The target is an inclusion body protein from Pseudomonadota.

Target sequence: MSNIVNIEMVFDTQTILNKYPSPSQNSGQPTGIAHQDVYMVAESRFVTGGQASADLAVKAEVDDVIRWRALSLSSNVSQSVIVYKIQKFSGSQVTSIPVPTESRPWVPIPNQNADKVVDPLNYTAQQIPNYYLGCNVTDTGTENYQVWFYITEQVSGNQVKTLGYFYWDPVIQVS

Starting minibinder: DEDDEDEFSEEELEKIYEIFKSYLQQQLKVAKKKKNKNLVKLLQHMLKQLEKNKDNPQFVYSFQQIFQIIMLLLEAS

Modelled complex:
């Protein structure tokens, strides 16, 4: 049975926007950013080194699955990150080409009771969209790859503005 | 009093804040002991965001996703 290695990429979006105040508005020519404003986190049982870093090392076998997800550290809950491309830049080919994928897992969500109070001891399972870029492990080695993403900001209600397009070039080691 | 049933009271928000703060501080101590600089930086940033937004009910709900990432870290070592 293959394992699923979920990699959560945590983006410090306000710091990125401060450091790159005129980012690309062209998804085909994103602005490159430094490594330190994004943190890669995976389940500790798979991590052999580089937890929360740009140089993540994981234990995985051929045919294991890797899934990259992204979220923002935005303190105002107004900023989001959408990753739209992950591609090898150099090094070993350790994965298949990651593909944008959406699943809708059933997740228990605590209910509001009749008085609109959240009761954490009562839940209803709901399907929640889960967007990631997914691939299979094809070999061991070290792969330098690029993560292409854009940052959005909620400006009112359902109105969302794209602030710019960026890329980040971390490393994955598979052993 | 019943008009406050539809949202977290100030006291409820303070309790939630203290719980999250306690978890983050505990993980920060572990990360410092392991000398993982990147993880220390992430946890310190999350603590700063929690403090800055402790009175914002919308931030508490959104912070739950970030806290799930922290729970992934607990199975290490």

Every structure and binding outcome here is predicted by computer, not measured.

The first step makes L42I and Q58D in the binder. L42, on helix 2, rests against target Y39, while Q58, on helix 3, has no lasting contact. The predicted verdict on binding: much worse. The variant finds no reliable placement, so the starting design stays. Isoleucine branches closer to the backbone than leucine and may fit poorly against Y39, though Q58D could share the blame.

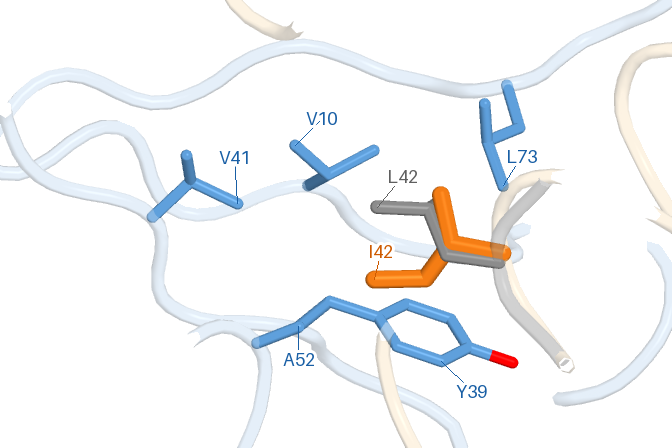
L42I overlaid on the earlier pose, with the old side chain gray, the new one orange, and target residues, including V10, Y39 and V41, blue. Only one of the repeated predictions is pictured each time, with dashes for its possible hydrogen bonds; the text goes by what most predictions agree on, which may be fewer bonds.

The next step pairs L42F with L73F. Binder L73, on helix 3, touches target V41 and Q51, and its backbone hydrogen-bonds to S44. Against this pair, the starting design holds a large advantage in predicted binding. No convincing complex forms, perhaps because one or both aromatic rings need more room than the leucines did.

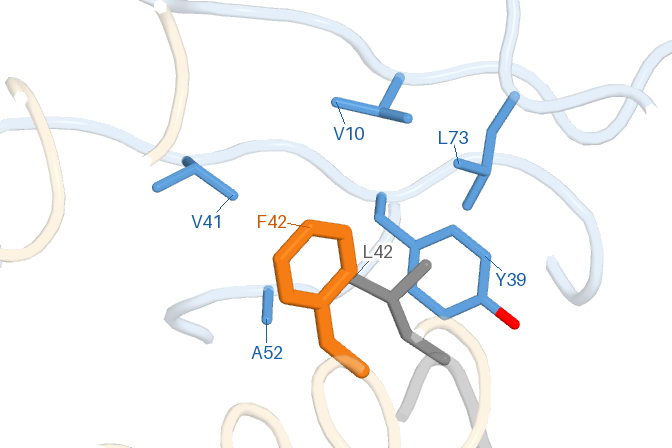
L42F beside target V10, Y39, V41 and A52.

Q65E, I66M and L72M follow, all on helix 3. Q65 has no regular partner, I66 touches target L73, and L72 meets target E43 and bonds through its backbone to S44. The trio is predicted to stabilize the complex and is carried forward. E65 now lies against target L71, while M66 only grazes S75. M72 spreads across target N6, E8, V41, A42 and E43 and adds a backbone-to-backbone hydrogen bond with S44. Flexible methionine may follow this surface better, but its contribution is not isolated.

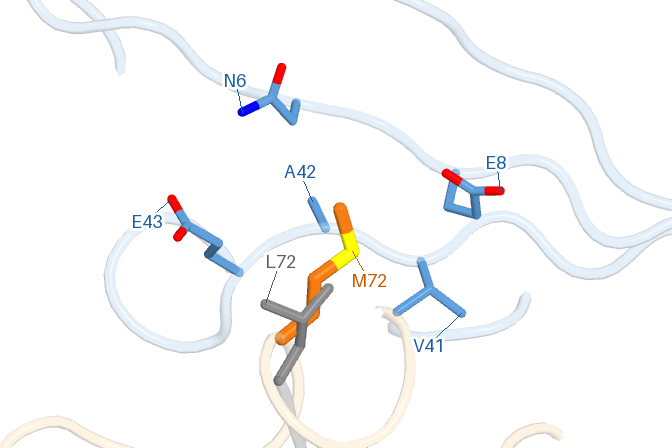
L72M among target N6, E8, V41, A42 and E43.

Next come K15A, H45W and L73Q. K15, on helix 1, makes no stable contact; H45, on helix 2, leans on target Y39 and L73; and binder L73 engages target S44 and Q51. Modelled binding deteriorates sharply, and the substitutions are dropped. With no dependable pose, the cause is uncertain: tryptophan may be too bulky, or glutamine too polar to replace leucine.

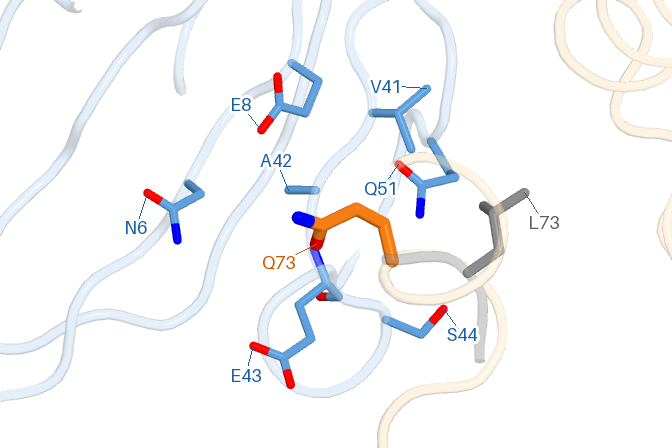
Binder L73Q near target V41, E43, S44 and Q51.

E12L changes a helix 1 residue with no steady partner, and F59M changes a helix 3 residue that brushes target S75. In predicted binding, the pair is neither a gain nor a loss, and it is not kept. The binder shifts, with L12 reaching target P120 and M59 skimming V77. A new contact need not make a better interface overall.

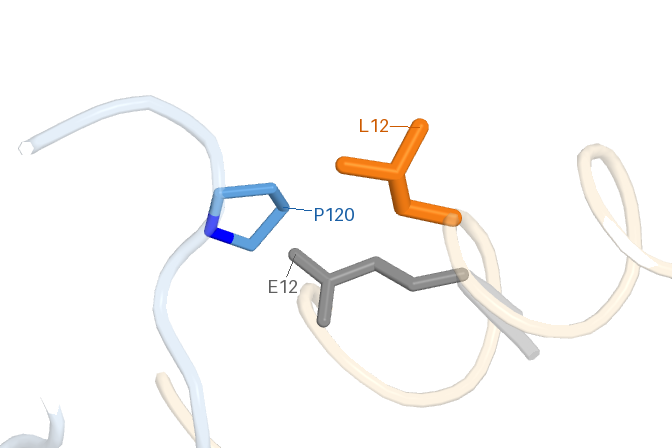
E12L and target P120, with the old binder overlaid on the new pose.

L42I is now combined with M72E. In the best design so far, L42 sits against target V10 and Y39, and M72 covers the patch around E8 and E43. The computed verdict is far weaker binding, with no settled pose, and neither substitution stays. Those two acidic target residues could repel a glutamate, although L42I was also part of an earlier large loss.

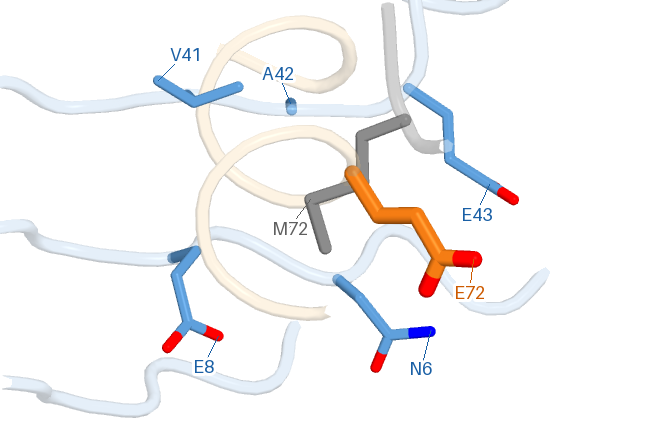
M72E overlaid on the earlier pose, near target N6, E8 and E43.

Another step tries N36L, F59V and M72R. The binder's loop residue N36 hydrogen-bonds to the backbone of target Q51, F59 grazes S75, and M72 holds its broad patch. The comparison strongly favors the best design so far in predicted binding, and the variant cannot be placed reliably. Leucine cannot make asparagine's side-chain hydrogen bond. Arginine, despite the nearby acids, may also suit target V41 and A42 poorly, so either charge could be unwelcome at position 72.

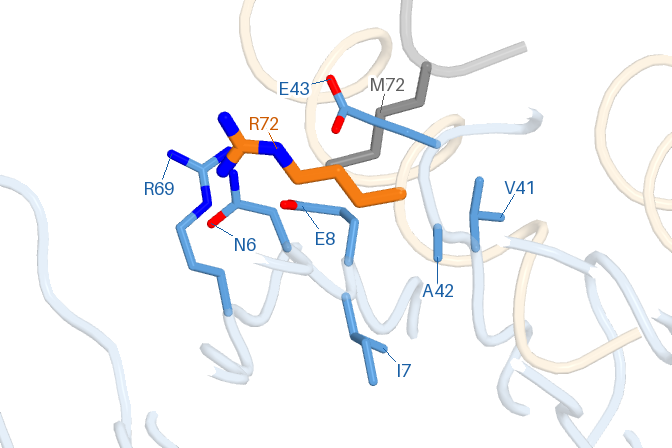
M72R overlaid on the earlier pose, near target E8, V41, E43 and R69.

I19T and L42V alter a helix 1 residue without a steady target contact and the leucine lying on target V10 and Y39. They are predicted to destabilize the complex greatly and are discarded. No clear pose emerges. Valine may be too short to fill leucine's space, while threonine could disturb the binder's own packing.

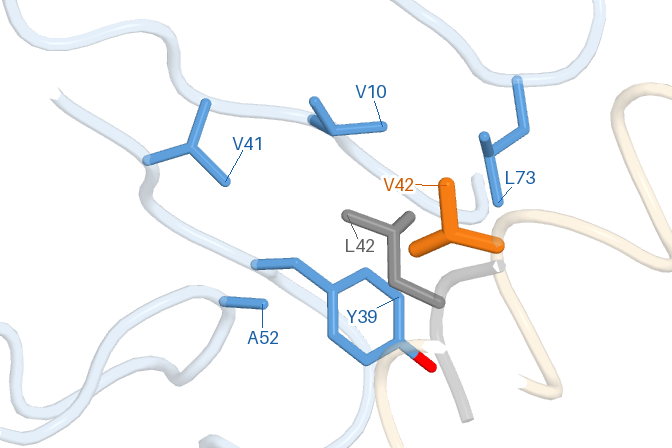
L42V beside target V10, Y39 and V41.

The following step makes E7Q, in a binder loop with no regular target contact, and H45K, where histidine touches target Y39 and L73. Predicted binding improves, and both substitutions are kept. K45 retains those contacts while adding a salt bridge to target D12 and a hydrogen bond to Y39. Lysine's long carbon chain and charged tip plausibly explain the gain, though E7Q is not tested separately. The pose also moves: binder I70 gains target V10 and V41, and binder L73 gains A42, while E65 loses target L71 and M72 loses N6 and V41.

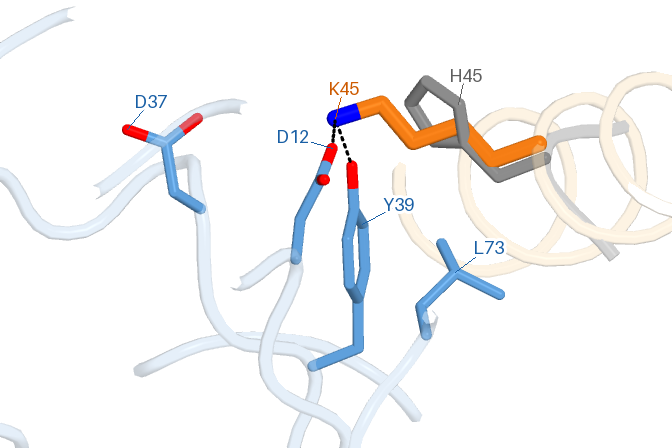
H45K with target D12, D37, Y39 and L73.

L42Y, I69R and E75Y are tried together. L42 still meets target V10 and Y39, I69 on helix 3 rests on target E8 and L71, and the loop residue E75 has no lasting partner. In predicted binding, this is a long step backward, and the best design so far stands. The variant has no trustworthy pose. Tyrosine may crowd the site, and arginine may pack poorly where isoleucine sat. Neither larger rings nor beta-branched side chains have fared well at 42, which suggests that leucine's shape matters.

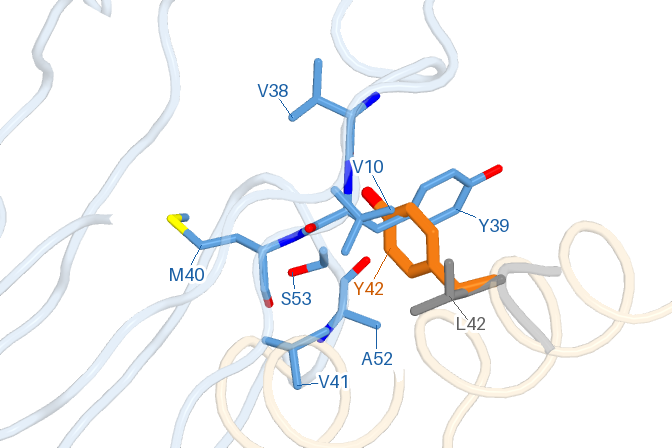
L42Y overlaid on the earlier pose, among target V10, Y39, V41 and A52.

N38P replaces a helix 2 residue lying against target A52 and S53, and E75G removes the loop's unpartnered glutamate. The predicted binding verdict is an improvement, so both are carried forward. P38 keeps the same neighbors, and G75 lightly touches target S44. The contacts explain little here. Proline may steady the beginning of the helix, or losing a negative charge may ease the approach to target E43.

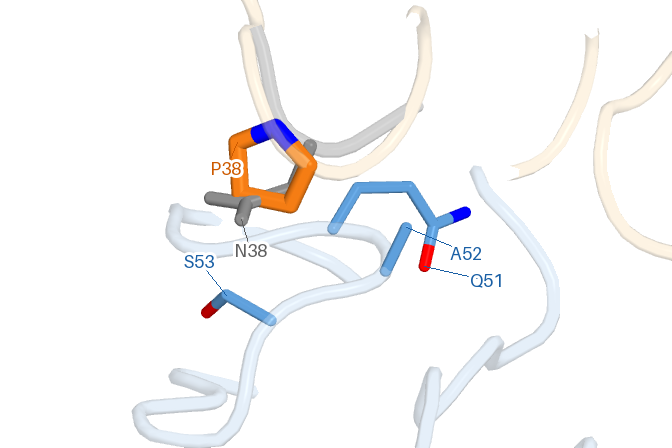
N38P beside target Q51, A52 and S53.

F20Y and S62A come next. F20, on helix 1, has no consistent target contact, while S62, on helix 3, skims target S75 and V77. Against the best design so far, the predicted advantage goes to the variant, which takes its place. Y20 remains without a partner, and A62 settles onto S75, although binder M66 loses target L73 and binder I70 loses V41. Alanine favors helices and may fit more snugly here, but an indirect effect of Y20 is also possible.

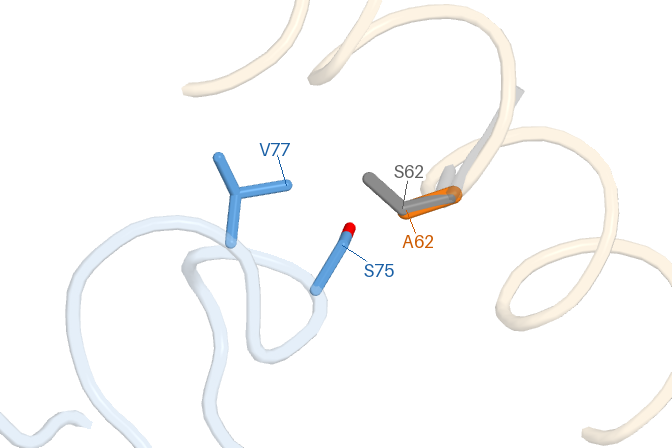
S62A with target S75 and V77.

On helix 2, K41R and Q49W change residues that touch target Y39 and L73, respectively. The pair is expected to destabilize the complex and is not kept. R41 still meets Y39, and W49 both touches target L73 and hydrogen-bonds to its backbone. However, the binder shifts. M72 picks up target N6, E8 and V41, but K45 loses its hydrogen bond to Y39, A62 leaves S75, and I70 leaves E8. Accommodating the larger side chains may cost more than the new contacts repay.

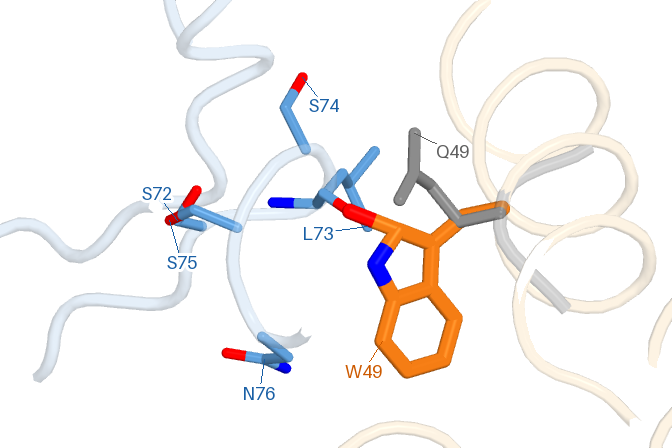
Q49W near target L73, S74 and S75, with the old binder overlaid on the new pose.

L39K and L73A replace two binder leucines. L39, on helix 2, touches target A52, while L73 lies across target V41, A42 and E43 and shares a backbone hydrogen bond with S44. Computed binding deteriorates severely, leaving no well-defined pose, so both leucines stay. Lost hydrophobic packing is a likely cause, since lysine adds a charge and alanine removes most of a side chain.

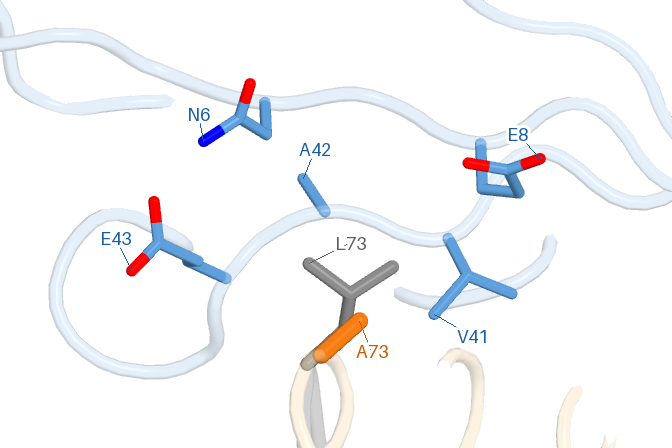
Binder L73A overlaid on the earlier pose, near target V41, A42 and E43.

I69V shortens a side chain resting on target E8, and S77Q changes the binder's terminal residue, which has no steady contact. In predicted binding, the variant is about level with the best design so far and does not replace it. V69 still reaches E8 and Q77 finds no partner, suggesting that isoleucine's extra methyl group matters little.

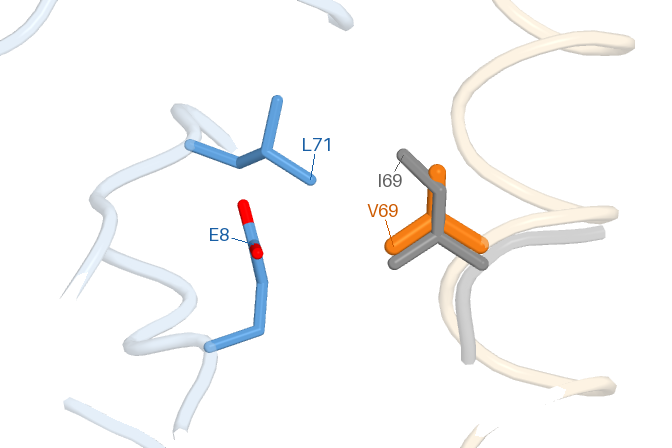
I69V beside target E8 and L71.

The best design overall carries E7Q, F20Y, N38P, H45K, S62A, Q65E, I66M, L72M and E75G. It is predicted to bind far better than the start, with a confidently modelled interface.

Final sequence: DEDDEDQFSEEELEKIYEIYKSYLQQQLKVAKKKKNKPLVKLLQKMLKQLEKNKDNPQFVYAFQEMFQIIMMLLGAS

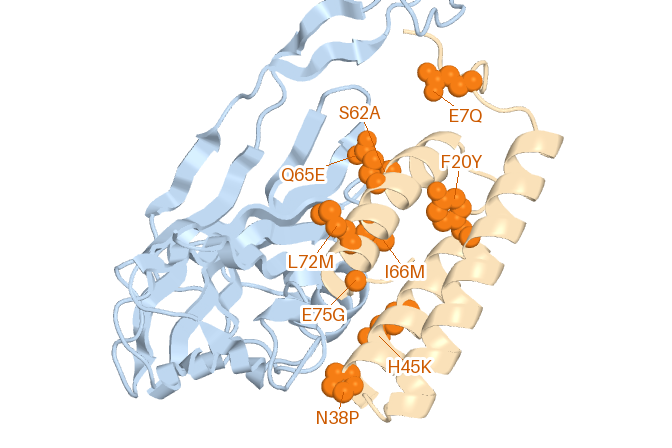
The whole final complex, with the target pale blue, the binder pale orange, and side chains that differ from the start as orange spheres.

The predictions favor a binder that lays two helices on this target, combining close nonpolar packing with a few polar anchors. On helix 2, they favor leucine at 42 against target V10 and Y39, leucine at 39 and proline at 38 against A52, and lysine at 45 reaching D12 and Y39. Nearby, binder N36 bonds to the backbone of target Q51, while K41 and Q49 rest on target Y39 and L73.

On helix 3, they favor a small alanine at 62 against target S75, methionine at 66 against L71, and isoleucine or valine at 69, which joins I70 against E8. Binder L73 and L74 cover target V41 and hold S44 through backbone hydrogen bonds. Methionine at 72 arrives with a gain, though it is not among the final design's steady contacts.

The predictions argue against reshaping binder L42 or L73, placing charges at 39, 69 or 72, and putting tryptophan at 45 or 49. Because every step changes several residues, each of these preferences remains an inference.